The binder covered a mostly helical patch on S-adenosyl-L-methionine hydrolase, where lysines, an arginine and aspartates surrounded a small nonpolar surface that ran onto a neighbouring strand.

Target sequence: MQRHLIYCGLDSQAMDNDQADQLVRDLAIKHFPNGHTIHEATGRWAGAFGACDELTLIVEVWEVNGFNKPTIGRFALDYKDQAQQEAVVILTVPCESVVI

The binder was a nanobody (VHH), numbered here sequentially along its chain rather than by an antibody scheme.

Starting sequence: QVQLQESGGGLVQPGGSLRLSCAASGDISSILIMGWYRQSPGKQRELVATIDADDSTDHVYSVKGRFTISRENAKNAWYLQMNSLKPEDTGVYYCHALLEEFSESWGQGTQVTVSS

Modelled complex:
Amino acid sequence: MQRHLIYCGLDSQAMDNDQADQLVRDLAIKHFPNGHTIHEATGRWAGAFGACDELTLIVEVWEVNGFNKPTIGRFALDYKDQAQQEAVVILTVPCESVVI
Amino acid sequence: QVQLQESGGGLVQPGGSLRLSCAASGDISSILIMGWYRQSPGKQRELVATIDADDSTDHVYSVKGRFTISRENAKNAWYLQMNSLKPEDTGVYYCHALLEEFSESWGQGTQVTVSS
């Protein structure tokens, strides 16, 4: 089982933060209609003019037996393209889970 | 590693058709998603269409109904059929692969020009 965390920074030259926020949520529904969790966060990184803070949505999806891997790729490519991102980070974490 | 080579670009009149081909070599089984991107003059590169291993396809709104992505497994080749071409479709078209572990491979690009 794998858990994927897709880091969607909301800074974009194509749209404002509210539009990027809505785009992430719309794409998550489109690509992960069976379930996903969205975490709201602030990222910090070094930019050309000093440290930059960026609002970020982290889309969390569980993968059982590799079933959702192409769909995770599609989500990330769609967001990267529509929000004109230089990169989208996908963190893949092996895990075990139990539902009670 | 996967290497990609595009072909089939050229000059065409408005309303015409072209078929772009992308030949892949190397670790073909590692490909999750094949796609086509284009870059128009003075614009950023944009996604046009994708196809994954189960033949699920997606196309951007501006080309829906006019362009079709497909693949031919026996040749390790992917295609973009472009119909009803418009001057705004002019640009460099790039074949793209998203691989296992989400790394990317790009072709060198092929020029498509739509003009009278």

Every structure and binding outcome below was computed, and nothing was measured. Each candidate was built on the current lead, meaning the best design up to that point, and all substitutions were in the binder.

## Candidate 1: D52→H, L98→E, F102→L

In CDR2, D52 formed a salt bridge with target R74. In CDR3, L98 lay against target G73 and L77, while F102 covered target H4, K69, I72, G73 and I90. The thing to know about this trio is that it was predicted to weaken binding sharply relative to the starting design. No reliable pose emerged, plausibly because it removed a charge pair and put a carboxylate on nonpolar surface.

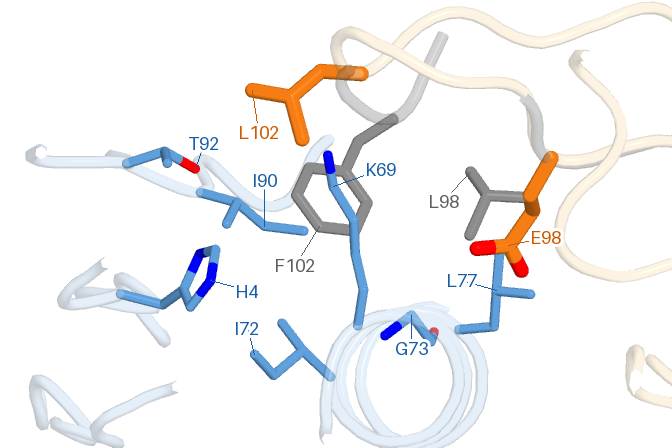
F102→L and L98→E laid onto the earlier pose, with old side chains gray, new ones orange and target residues, including L77 and I90, blue. The close-ups each come from a single predicted structure, whose polar contacts are dashed; the text follows the consensus of the predictions, so the two can differ.

## Candidate 2: L32→I, I33→V

In CDR1, L32 touched target K69, and I33 rested on target G73, R74 and L77. Against the target, this variant was predicted to perform better than the current lead, and replaced it. Both new residues reached target P70, I32 keeping K69 and V33 keeping R74, and binder E100 gained a backbone hydrogen bond to target K69. Compact, branched side chains may have seated the loop better on the helix.

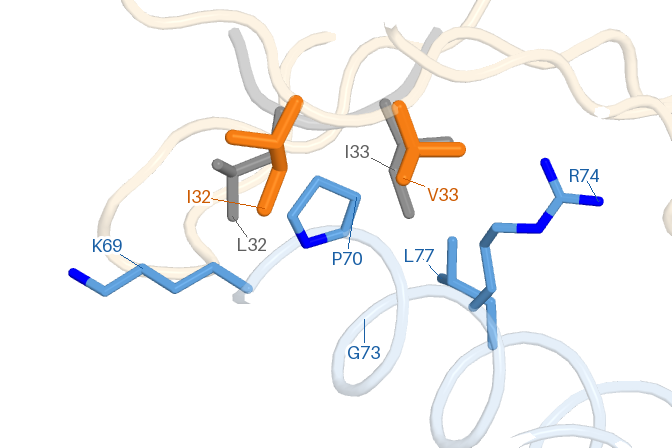
L32→I and I33→V beside target K69, P70 and R74.

## Candidate 3: A53→V, D54→N

Neither CDR2 residue had a consistent target contact. The prediction flagged a possible affinity gain, and both substitutions were carried forward. V53 now leaned on target P70, which N54 grazed. Extra nonpolar contact with the proline ring could explain the gain, although removing a charge may also have mattered.

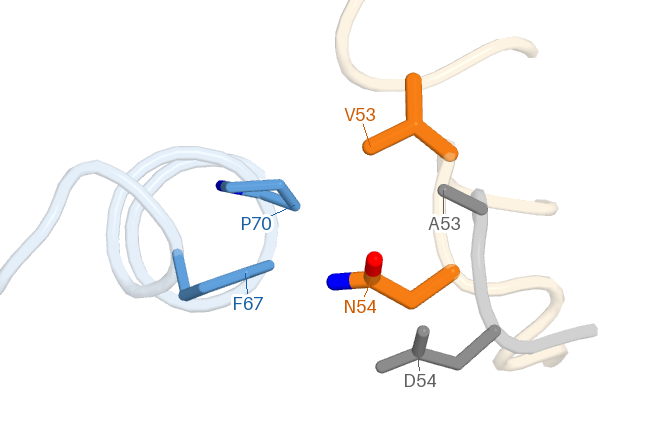
A53→V and D54→N near target F67 and P70.

## Candidate 4: T50→P, D52→Y

T50 in CDR2 brushed target R74, while D52 lay against target P70 and paired with R74. In this model, the substitutions left the binder far worse at binding than the current lead, with no dependable pose. Proline may have distorted the backbone just as tyrosine removed the salt bridge.

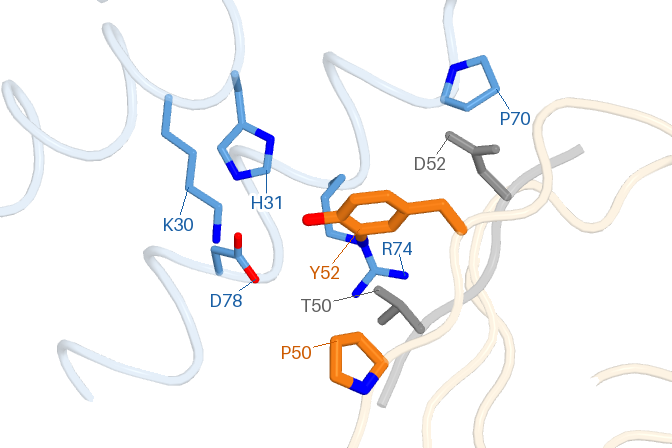
T50→P and D52→Y with target P70, R74 and D78.

## Candidate 5: I32→E, E104→D

I32 sat on target K69 and P70, and E104 in CDR3 formed a salt bridge with target K80. The predicted call was greatly reduced binding. The binder could not be placed with confidence. Glutamate may have suited the proline surface poorly, and the shorter aspartate may have struggled to reach the lysine.

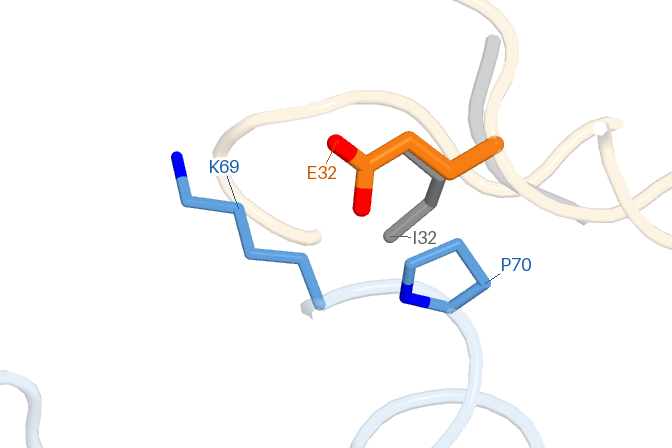
I32→E beside target K69 and P70.

## Candidate 6: D52→Y, F102→W

D52 paired with target R74, and F102 covered target K69, I72, G73 and I90. The main point was a weaker predicted interaction than the current lead's. W102 kept those partners, while Y52 lay on target P70, T71 and R74 without a salt bridge. Binder V33 lost target R74 and L77, and framework L47 lost its backbone hydrogen bond to target D81. New contacts, including a hydrogen bond from binder Y37 to target R74, apparently did not compensate.

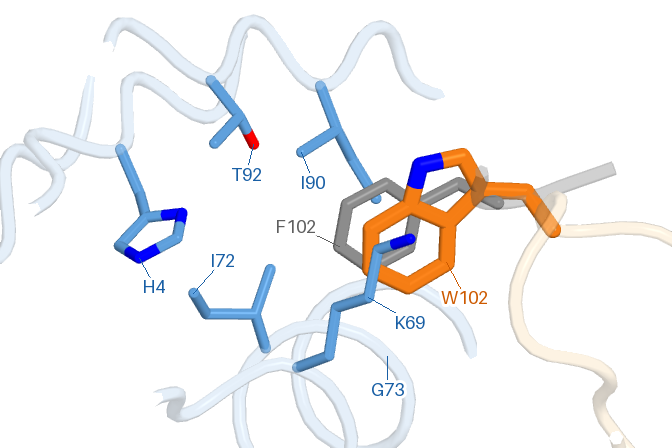
F102→W among target K69, I72, G73 and I90.

## Candidate 7: I32→T, D52→E, F102→L

I32 touched target K69 and P70, D52 paired with target R74, and F102 occupied the patch around target I72 and I90. This variant performed far worse than the current lead in the prediction, and gave no trustworthy pose. Keeping a negative charge at position 52 was not enough, perhaps because its reach changed while the other two sites lost nonpolar surface.

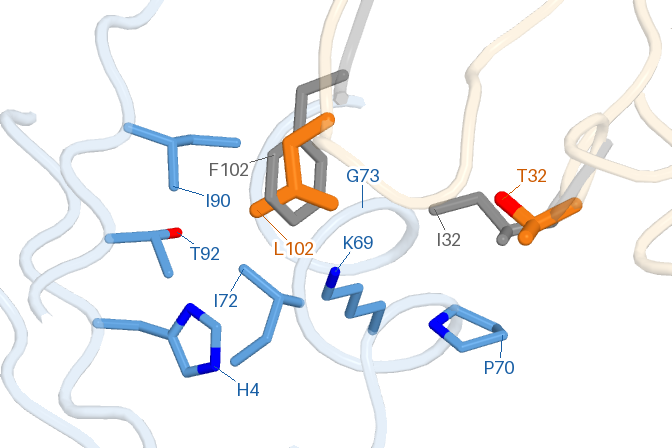
F102→L and I32→T with target K69, P70, I72 and I90.

## Candidate 8: D52→Y, F102→R

The residues replaced were again the partner of target R74 and the ring over target I72 and I90. The computed flag was a possible large affinity loss, without a credible pose. Candidate 6 differed only in having tryptophan at 102 and fared less badly, suggesting that this patch preferred an aromatic ring to a charged group.

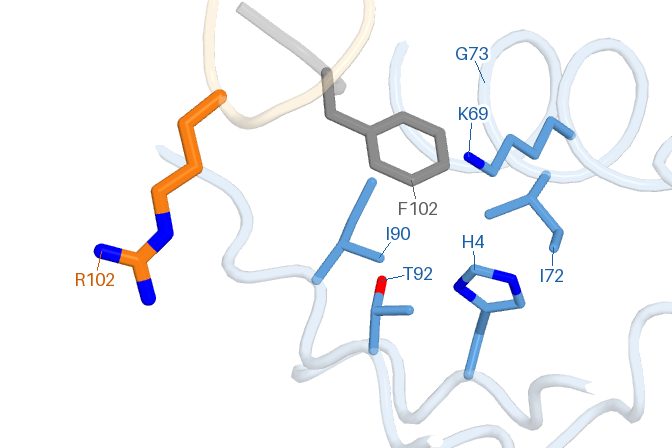
F102→R laid onto the earlier pose, near target K69, I72 and I90.

## Candidate 9: D52→R, N54→Y

D52 bridged to target R74, and N54 only skimmed target P70. As modelled, the pair left the binder much poorer at binding. No convincing pose formed. A likely contributor was the positive charge placed where the target arginine had previously met an acid.

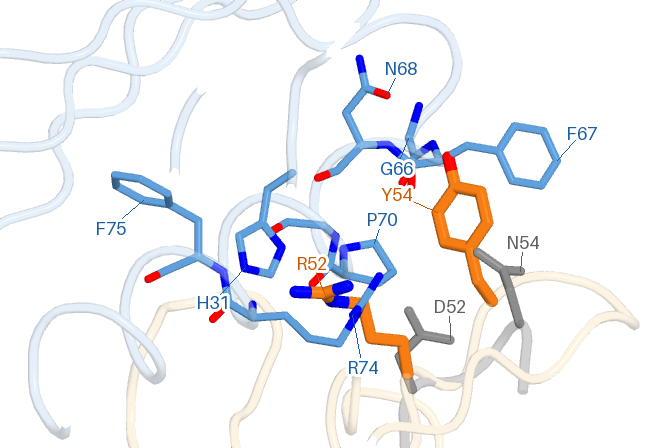
D52→R and N54→Y laid onto the earlier pose, near target F67, P70 and R74.

## Candidate 10: I32→L, D55→G, E101→D

I32 rested on target K69 and P70, whereas D55 in CDR2 and E101 in CDR3 had no stable partner in the current lead. The predicted call was essentially unchanged binding, so the substitutions were not kept. L32 made the same contacts, and G55 and D101 stayed unengaged. Position 32 seemed to accept either aliphatic isomer.

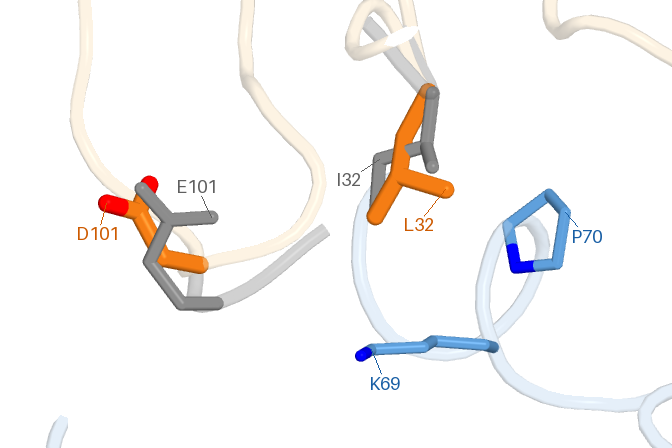
I32→L and E101→D with target K69 and P70.

## Candidate 11: N54→T, D58→Y, F102→W

N54 grazed target P70, D58 in CDR2 formed salt bridges with target K30 and R74, and F102 covered target K69, I72, G73 and I90. The upshot was a much weaker predicted interaction. T54 made no lasting contact, Y58 lay against target D78, and W102 lost target G73. Giving up two salt bridges was a plausible cost, though it was not tested alone.

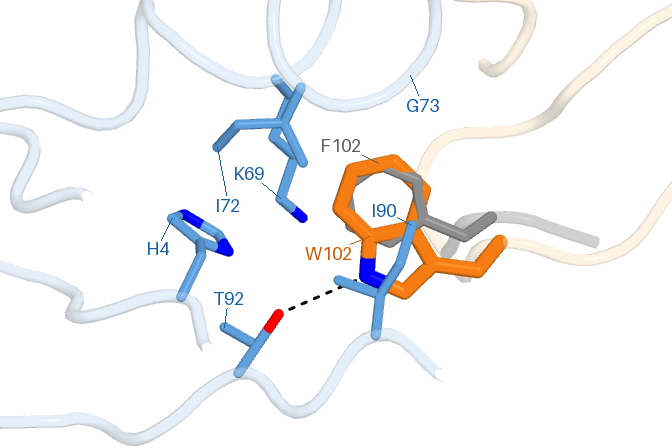
F102→W beside target I72, G73 and I90.

## Candidate 12: T50→R, L98→I

T50 lightly touched target R74, and L98 sat on target G73 and L77. Against the target, the modelled variant fell far short of the current lead. I98 kept both contacts. R50 gained a salt bridge to target D78 but pressed against the like-charged R74. Binder V33 lost target L77, and binder L47 lost target D81, so the bulky arginine may have disturbed the surrounding fit.

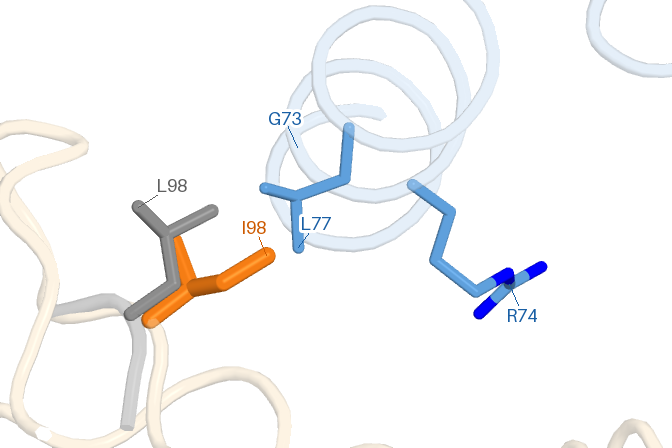
L98→I against target G73, R74 and L77.

## Candidate 13: D52→R, N54→H, D58→H

D52 and D58 both paired with target R74, D58 also reached target K30, and N54 brushed target P70. The prediction flagged a possible steep drop in affinity and offered no reliable pose. Stripping both acids from a loop facing basic residues probably spoiled the charge match.

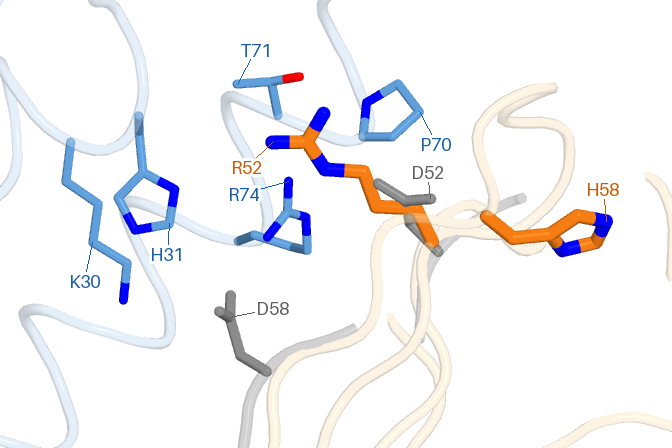
D52→R and D58→H laid onto the earlier pose, near target K30, H31 and R74.

## Candidate 14: I32→V, V33→W, N54→D

All three original residues touched target P70, N54 only faintly. I32 also met target K69, and V33 met target R74 and L77. In this model, the binder appeared far worse at binding, and its placement was uncertain. Tryptophan may have been too large for the space valine filled against the helix.

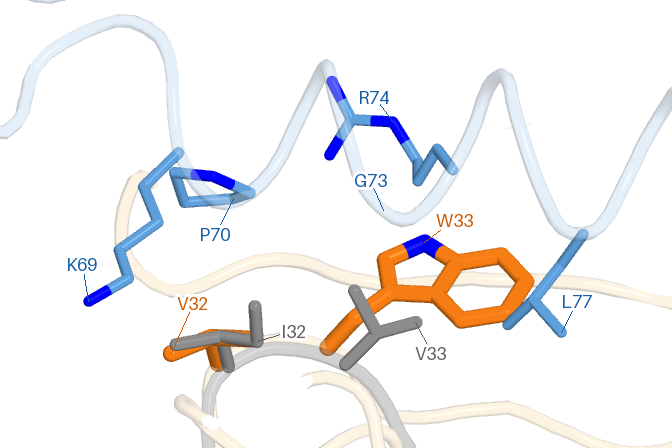
V33→W and I32→V with target P70, R74 and L77.

## Candidate 15: N54→Y, H96→L, E100→Y

N54 skimmed target P70. In CDR3, H96 rested on target L77 and E100 grazed target K69. The predicted verdict was sharply reduced binding. The pose shifted, none of the new residues held a contact, and binder V33 also lost target L77. Uncovering that leucine may have been either a cause or a consequence of the shift.

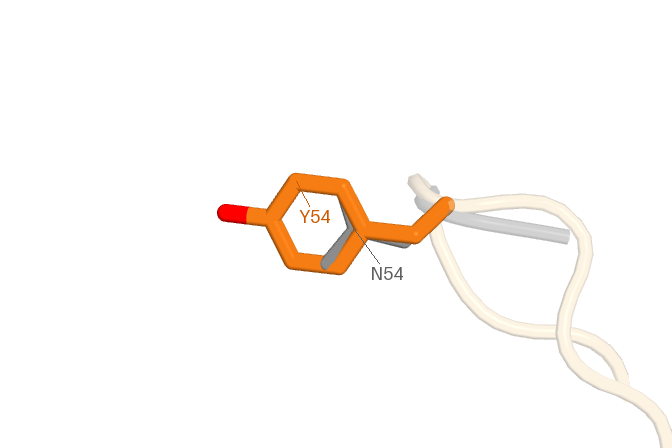
N54→Y with the old binder laid onto the new pose and no target residue close enough to draw.

## Candidate 16: S29→D, L99→D, E100→D

S29 in CDR1 and L99 in CDR3 had no regular partners, and E100 only just reached target K69. The thing to know here is that the predicted interaction strengthened, making this the current lead. D100 formed a backbone hydrogen bond to target K69, and binder V33 gained target G73, while D29 and D99 stayed unengaged. Altered loop shape or attraction to the basic surface may have helped, but the contacts could not single out one substitution.

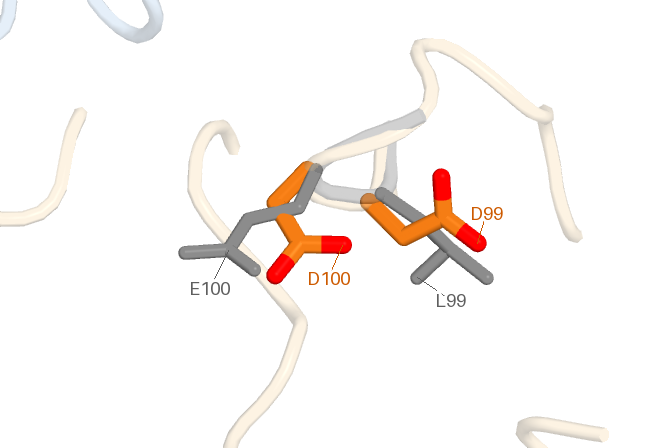
E100→D and L99→D, with no target residue close enough to draw.

## Candidate 17: D58→Q, L98→F

D58 bridged target K30 and R74 despite lying near the like-charged D78, and L98 covered target G73 and L77. The variant was predicted to perform far worse than the current lead. Q58 hydrogen-bonded to target D78, and F98 traded target L77 for I90. Binder V33 lost target G73, and binder V53 lost target P70. One hydrogen bond probably could not replace two salt bridges, and the larger ring may have loosened nearby packing.

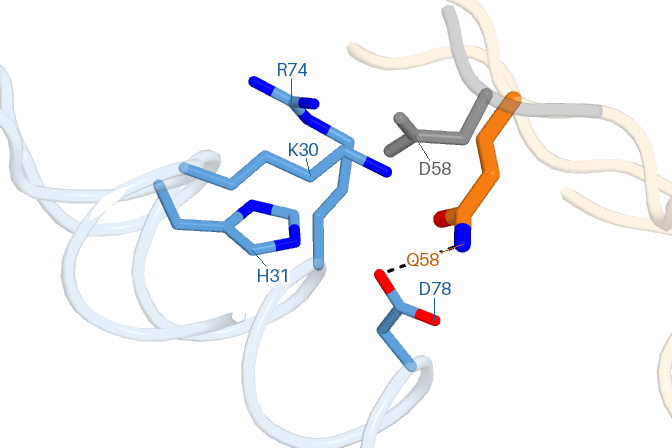
D58→Q among target K30, R74 and D78.

## Candidate 18: I32→D, F102→Y, E104→Y

I32 touched target K69 and P70, F102 covered target K69, I72, G73 and I90, and E104 paired with target K80. The model flagged a possible major affinity loss. D32 kept only target P70, Y102 kept only target I72 and I90, and Y104 found no steady partner. Added polarity at two packing sites likely compounded the lost salt bridge.

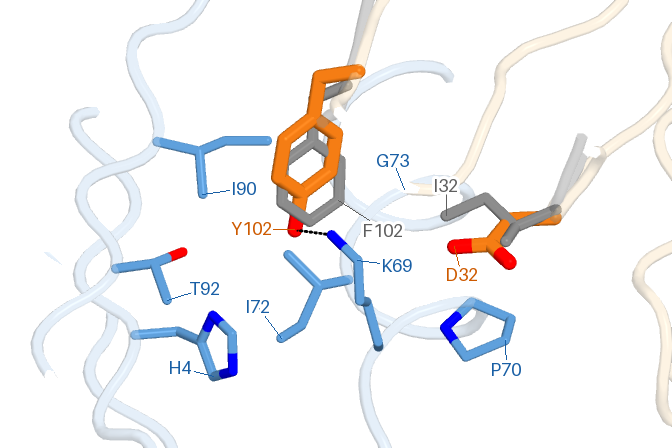
F102→Y and I32→D with target K69, P70, I72 and I90.

## Candidate 19: S56→A, E104→Y

S56 in CDR2 brushed target R74, and E104 formed its salt bridge with target K80. In this model, the pair left the binder worse at binding than the current lead. A56 kept the faint contact, while Y104 lay against target L77 and K80. That packing seemed a poor exchange for the charge pair.

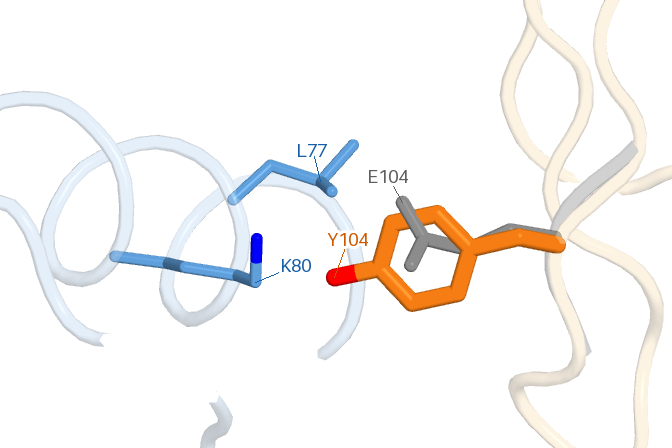
E104→Y beside target L77 and K80.

## The resulting design

Candidate 16 was the best overall, carrying S29→D, L32→I, I33→V, A53→V, D54→N, L99→D and E100→D. It was predicted to bind far better than the starting design, with moderate confidence in the modelled interface.

Final sequence: QVQLQESGGGLVQPGGSLRLSCAASGDIDSIIVMGWYRQSPGKQRELVATIDVNDSTDHVYSVKGRFTISRENAKNAWYLQMNSLKPEDTGVYYCHALDDEFSESWGQGTQVTVSS

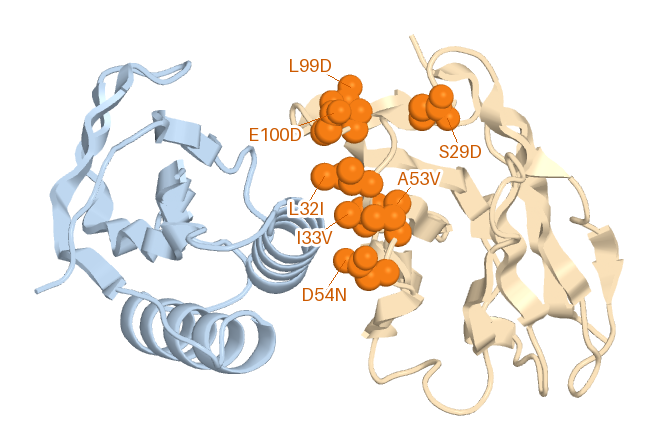
The final complex, with the target pale blue, the binder pale orange and side chains that differ from the start as orange spheres.

Because substitutions always came in groups, the preferences at single positions remained inferences. The predictions favored modest aliphatic side chains at binder positions 32, 33 and 53 around target P70, leucine at 98 over target G73 and L77, and phenylalanine at 102 against target I72 and I90. Binder H96 added cover on target L77.

Around that core, they favored acids facing the target's basic residues: binder D52 for R74, binder D58 for K30 and R74, and binder E104 for K80. Backbone hydrogen bonds from binder L47 to target D81 and from binder D100 to target K69 completed the interface. The predictions argued against replacing those three acids, putting charge at 32, 98 or 102, adding bulk at 33, or placing proline or arginine at 50.